A nanobody against the RPAP2 homolog of Pichia kudriavzevii

A leucine set in a loop, just after a histidine and a proline, marked the site examined here. The target was the RNA polymerase II subunit B1 CTD phosphatase RPAP2 homolog from Pichia kudriavzevii, possibly a single domain of it, and the binder was a nanobody of 115 residues. All structures were computed, and each effect on binding was a judgment drawn from a modelled interface, with nothing measured.

Target sequence: MTTVTVDDFKRLIHPLETHPLLTPKEANNLTYQIIELLMDKPCTSQLLQLLARYLTPQAYDALVEERIINHHCGYPLCPYSSSSIHDGEVNTVAKRLNMRAYYKTRYCSKRHYQCSEVFKRQLNSDALFMRVDLDREWFTEGSIENGIVLLEEEEGVVKSLNGLTID

Starting binder: QVQLVESGGGLVQAGGSLRLSCAASGFTFSNYVMAWYRQAPGKEREWVAAIKPRGDSAKYADSVKGRFTISRDNAKNTVYLQMNSLKPEDTAVYYCYVALNSHYWGQGTQVTVSA

Co-folded model of the target and the binder:
Amino acid sequence: MTTVTVDDFKRLIHPLETHPLLTPKEANNLTYQIIELLMDKPCTSQLLQLLARYLTPQAYDALVEERIINHHCGYPLCPYSSSSIHDGEVNTVAKRLNMRAYYKTRYCSKRHYQCSEVFKRQLNSDALFMRVDLDREWFTEGSIENGIVLLEEEEGVVKSLNGLTID
Amino acid sequence: QVQLVESGGGLVQAGGSLRLSCAASGFTFSNYVMAWYRQAPGKEREWVAAIKPRGDSAKYADSVKGRFTISRDNAKNTVYLQMNSLKPEDTAVYYCYVALNSHYWGQGTQVTVSA
């Protein structure tokens, strides 16, 4: 299994290095390229942090859905794949009260569901073509990606409080 | 045809002020982020400021925060850059910019800040 790195991603954004903003068409194309790159492969934590510069919450949801369709854990850092992960059909309101049924077919564990939600909450909702500063050198002082916190797999944090477990 | 025309550049002493304007035509101005960039001699072009379509939010490079203000008038299809407390390091050609179906730059306006 090949883990996707920041270097692998660099080829996708080569046009951005000459243009400080993306056109709407370029933004859509980049979003599709990100999804295609990661729908069936895990990525490094550094790459996931970087992707916060280029993802909306909606685009991230689309990535997670494509991973699930391809029988991968929805969380992009995770290499786990199994036929038990699949795009589930209908959940009734009564079944949605049991959050376990939701994440069991979408993630390899409750932990990775929580990791995914923590990452998603940090994403800017601005459409990609409305974002500025896309040509800033990666991982420099003040860059968005340096502020992204990824939840570790270790104990306890999830049990503290849902909305407040990661700063 | 998309056109961006900057004006308002000139020579000013350190501590002075200038206001740049960019008249835009050939597209639905109120739908797009507008930005200012600058390029000093021998240096790479750098982003200065950007303003969202409604004018309700603006972002600035750290080097100009508190001194420069970007604004827009959607009725006049014009974006502005108010530059206060100018420093010699602000000397550059300033460009208006928009990304729509392609990447469009104005011709630029020279700002020179003397010590």

Numbering runs sequentially along each chain and follows no antibody scheme. That leucine, target L21, lay in a stretch from T18 to E26, which the binder initially met with CDR3 and the framework residues Y37 and W105. A second target patch, comprising D126, F129, M130 and V132, faced CDR1, CDR2 and framework W47. Every edit below was made in the binder, on the best design up to that point, called the working design.

1. In the variant with K59I, Y97I, L100T and H103A, recognition of the target was predicted to be poorer. K59 of CDR2 had rested on target V132, while Y97 and H103 of CDR3 had hydrogen-bonded to the backbone of target L21. Isoleucine and alanine side chains cannot form such bonds, but no reliable pose emerged and no edit could be singled out.

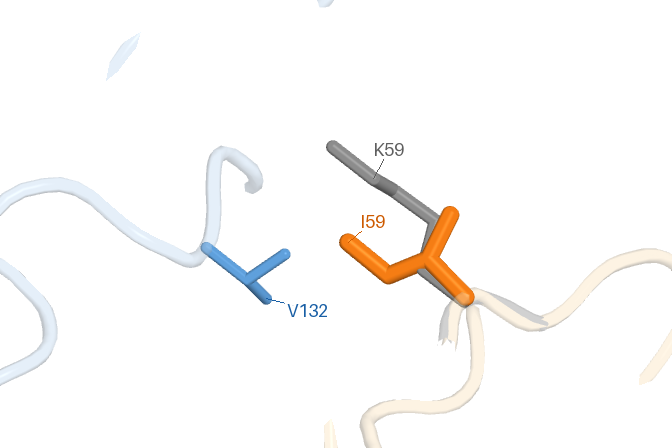
K59I beside target V132, overlaid on the earlier pose, with the old side chain gray, the new one orange and the target blue. Each close-up shows one of several predicted models, with close polar atoms joined by dashes; the text counts only contacts that most of the models share.

2. When K52R, Y97W, L100T and H103T were applied, contact with the target was expected to weaken. Arginine could in principle have kept the salt bridge from CDR2 K52 to target D126, whereas a bulkier ring at 97 and a short threonine at 103 may have fitted the L21 loop badly. The variant could not be placed with confidence, so this remained conjecture.

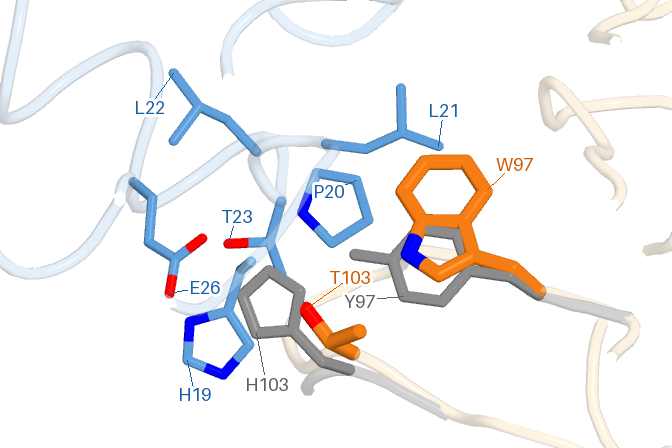
Y97W and H103T, overlaid on the earlier pose, near target H19 to T23 and E26.

3. Next to the working design, the variant with V33L, P53F, L100I and S102P was predicted to bind worse. V33 of CDR1 and P53 of CDR2 had both lain against target M130; the CDR3 positions only grazed the target. Larger side chains may have crowded the methionine, although no dependable pose was obtained to show it.

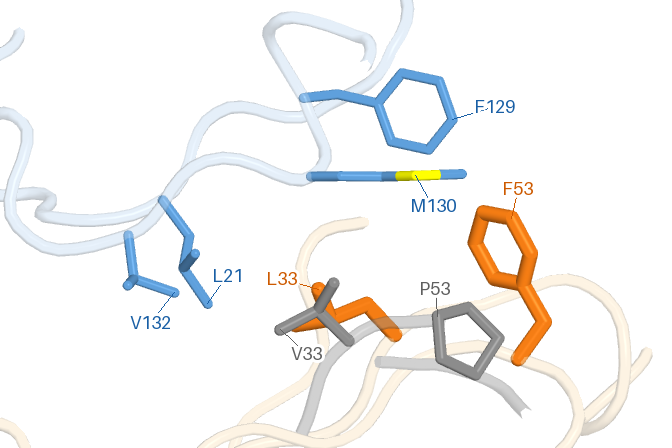
V33L and P53F with target L21, F129, M130 and V132.

4. In the Y32F variant, predicted recognition was about the same, and the edit was not kept. Y32 of CDR1 had brushed target P24. Phenylalanine retains the ring without the hydroxyl, which suggested that the hydroxyl mattered little, though the variant's pose was uncertain.

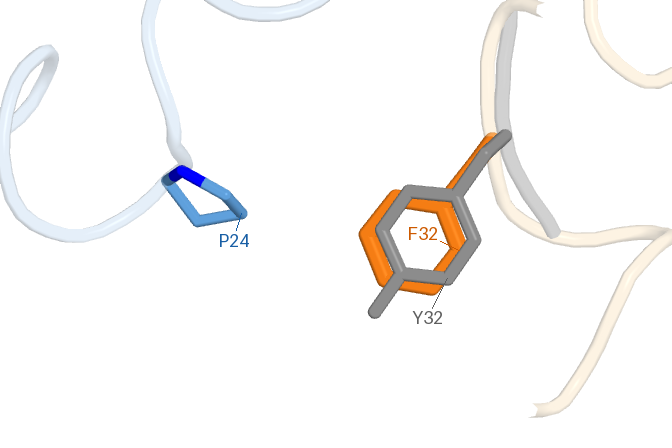
Y32F beside target P24.

5. With L100V applied, contact was expected to strengthen, and this variant became the working design. Leucine and valine at this CDR3 position both made only glancing contact with target T23 and P24, so the contacts did not explain the gain. A shorter, β-branched side chain may have steadied the loop.

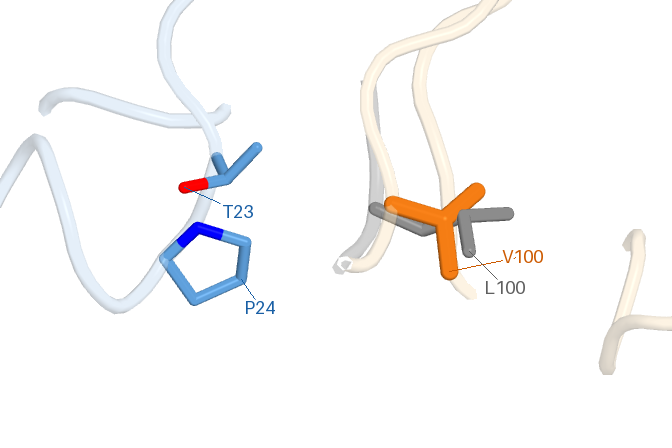
L100V near target T23 and P24.

6. Compared with the working design, the Y32H variant bound worse in the model. Y32 by now lay against target P24, whereas histidine held no consistent contact. Proline rings pair well with aromatic faces, and the smaller, more polar imidazole was probably a poorer partner than tyrosine or phenylalanine.

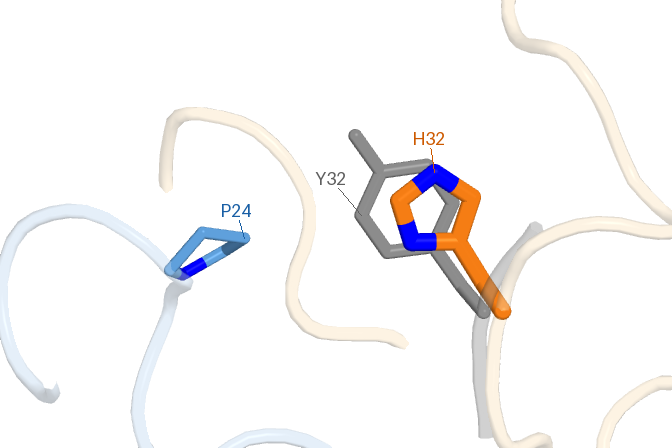
Y32H beside target P24.

7. In the V33P variant, recognition was predicted to be better, and the edit was carried forward. Like valine, proline nestled against target L21 and M130, spanning both patches, and binder A99 gained contact with target L22. The compact ring, which restrains the backbone, may have let the binder seat more closely.

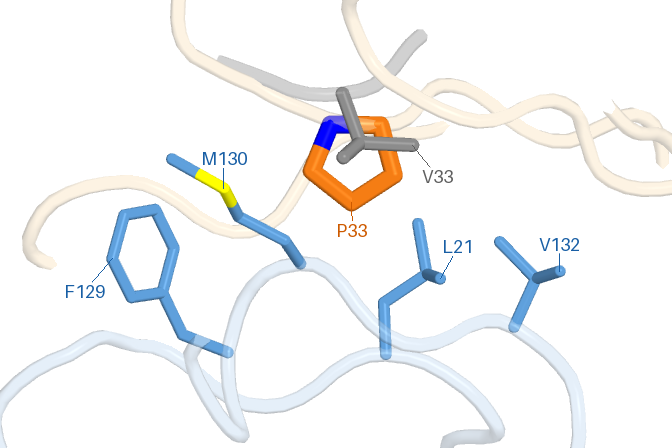
V33P among target L21, F129, M130 and V132.

8. When A35L, A99F, S102Q and H103D were applied, contact was expected to weaken sharply. A35 of CDR1 and A99 of CDR3 had both fitted against target L21, where there was probably little room for bulk. H103 had hydrogen-bonded to target E26, which an aspartate would tend to repel. No credible pose remained, and these causes could not be separated.

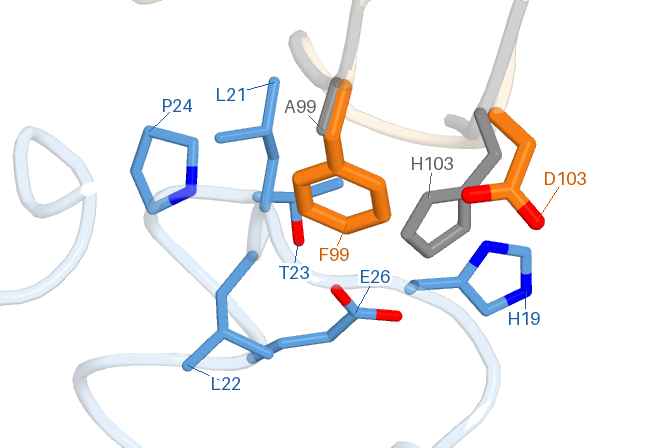
A99F and H103D, overlaid on the earlier pose, near target H19, L21 to P24 and E26.

9. Next to the working design, the N31I variant was predicted to bind about equally well, and it was set aside. This CDR1 position skimmed target F129 and M130 before and after, apparently too distant for a nonpolar side chain to profit from them.

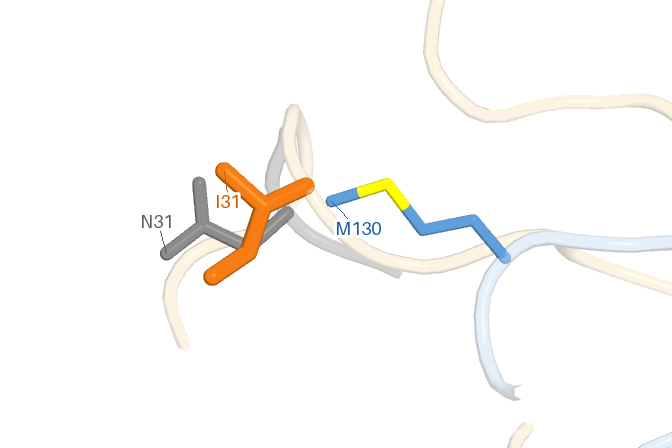
N31I near target M130.

10. In the variant with N31I, K52S, A58T and N101D, predicted recognition was better, and all four edits entered the working design. In CDR2, serine at 52 gave up the salt bridge to target D126 and only skimmed M130 and V132, while T58 came within reach of V132. I31 and D101 stayed peripheral, and binder H103 gained packing on target T23. Binder R54 formed a salt bridge with D126 in this design, perhaps making the lysine dispensable. N31I alone had been neutral, and the gain could not be assigned to any one edit.

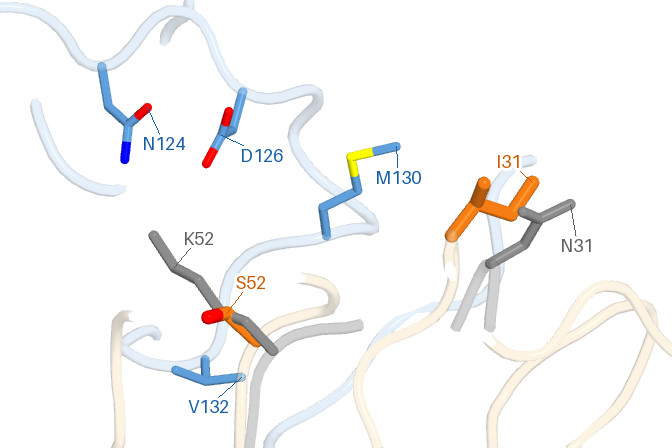
K52S and N31I with target N124, D126, M130 and V132.

11. When I31N, P33V, R54G and H103I were applied, the modelled interaction weakened greatly, leaving no trustworthy pose. The first two edits restored starting residues, undoing the favorable proline. Glycine removed the charge with which R54 had paired with target D126, and isoleucine could not replace the hydrogen bond from H103 to target E26. Any of these losses may have contributed.

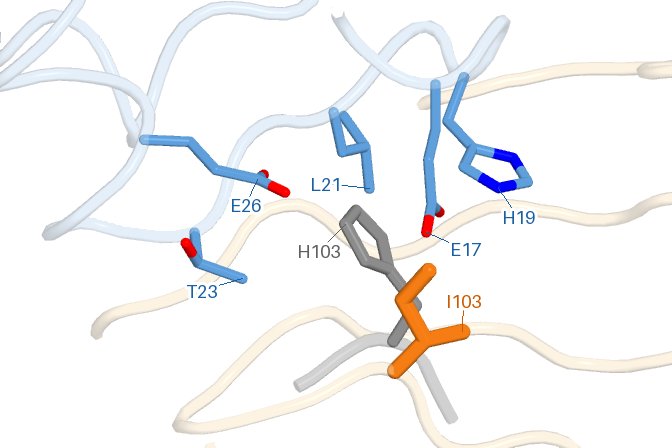
H103I, overlaid on the earlier pose, near target E17, H19, L21, T23 and E26.

12. Against the working design, the S57Q variant was predicted to bind about as well, and serine was retained. Both residues at this CDR2 position lightly touched target V132, whose nonpolar side chain offered a longer amide little to engage.

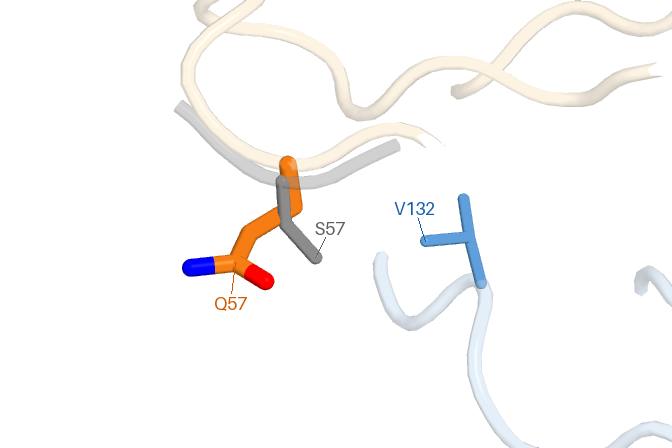
S57Q near target V132.

13. In the P33I variant, recognition was predicted to be far poorer. P33 had fitted among target L21, F129 and M130, and with isoleucine the binder found no convincing pose. Hydrophobicity was evidently not enough: since valine had been accepted earlier, the extra bulk and the loss of proline's backbone restraint were plausible causes.

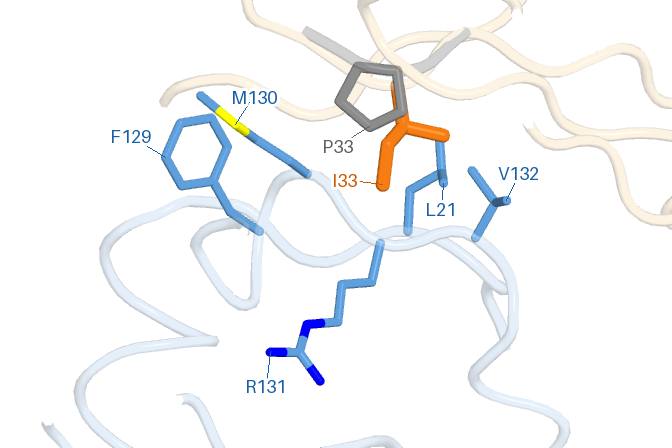
P33I, overlaid on the earlier pose, among target L21 and F129 to V132.

14. With Y97T applied, contact was expected to weaken severely. The tyrosine had lain against target H19 and L21, and the variant could not be reliably positioned. Threonine kept a hydroxyl but probably lacked the reach and broad face needed to cover those residues.

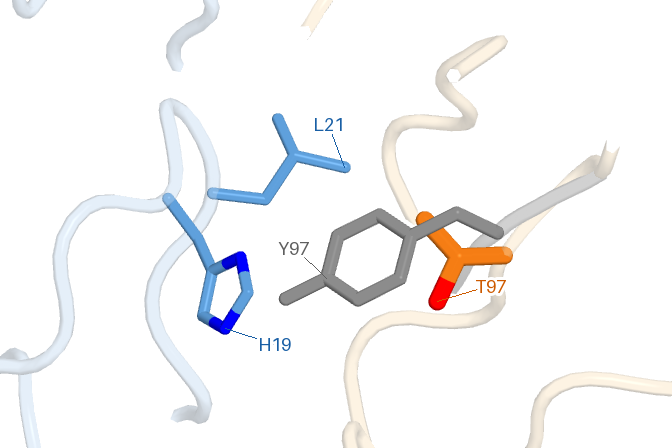
Y97T, overlaid on the earlier pose, beside target H19 and L21.

15. Next to the working design, the Y97G variant was predicted to bind far worse, again without a settled pose. Glycine removed the whole side chain that had met target H19 and L21, presumably leaving a gap and loosening the base of CDR3.

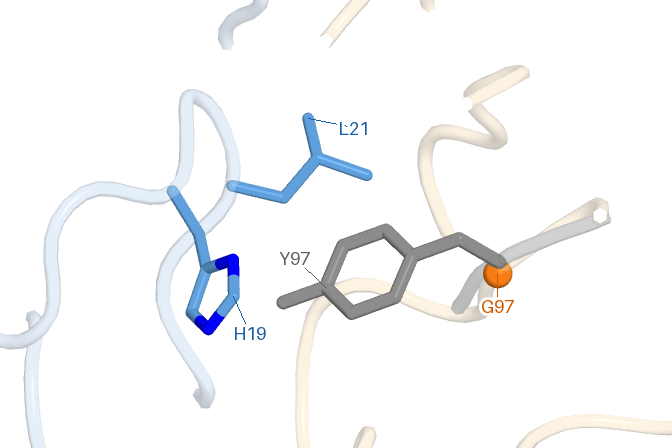
Y97G, overlaid on the earlier pose, beside target H19 and L21.

16. In the P33D variant, computed recognition was much poorer, and the pose was unresolved. A carboxylate in place of proline would have faced the nonpolar side chains of target L21, F129 and M130, where shedding its water was likely to be costly.

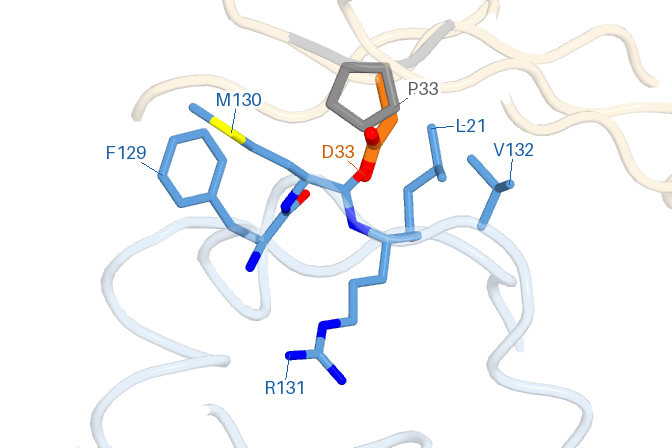
P33D, overlaid on the earlier pose, among target L21 and F129 to V132.

17. When I31F was applied, contact was expected to persist essentially unchanged, and isoleucine stayed. Phenylalanine, like asparagine and isoleucine, merely brushed target F129 and M130, consistent with a tolerant position on the rim.

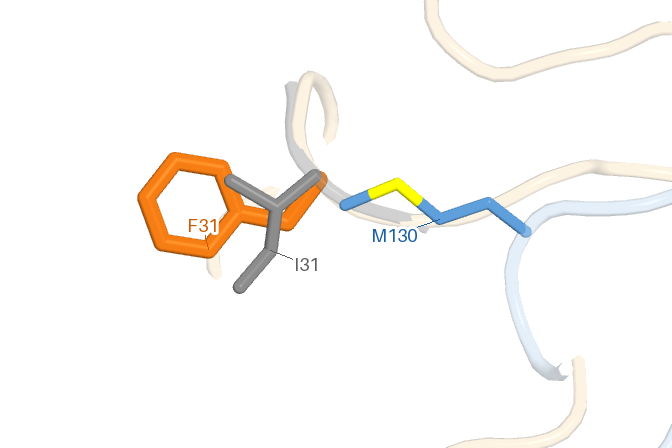
I31F near target M130.

The best design overall was variant 10, which carried N31I, V33P, K52S, A58T, L100V and N101D. It was predicted to bind far better than the starting nanobody, although its modelled interface was only moderately certain.

Final binder: QVQLVESGGGLVQAGGSLRLSCAASGFTFSIYPMAWYRQAPGKEREWVAAISPRGDSTKYADSVKGRFTISRDNAKNTVYLQMNSLKPEDTAVYYCYVAVDSHYWGQGTQVTVSA

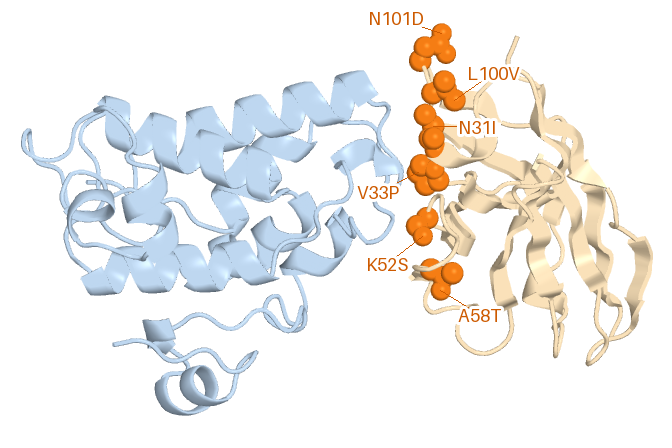
The final complex, with the target pale blue, the binder pale orange and the side chains that differ from the start as orange spheres.

The predictions favored a binder that closely enclosed target L21 and the nearby F129 and M130. Single edits gave the firmest guidance: proline at binder position 33, a large aromatic ring at 32 against target P24, tyrosine at 97 against target H19 and L21, and valine over leucine at 100. Isoleucine or aspartate at 33, threonine or glycine at 97, and histidine at 32 were disfavored.

Evidence from combined edits was weaker, but pointed to small side chains at binder 35 and 99 beside target L21, and proline at 53 on target M130. It also supported polar partners for the target's acids, with binder H103 hydrogen-bonded to E26 and R54 paired with D126, and cautioned against bulk around L21 or a negative charge facing E26. Binder Y37 and W47 on target P20, W105 on H19, and A50 and K59 on V132 completed the modelled interface, though none was tested alone. Binder positions 31 and 57 accepted each single substitution tried, with no predicted gain.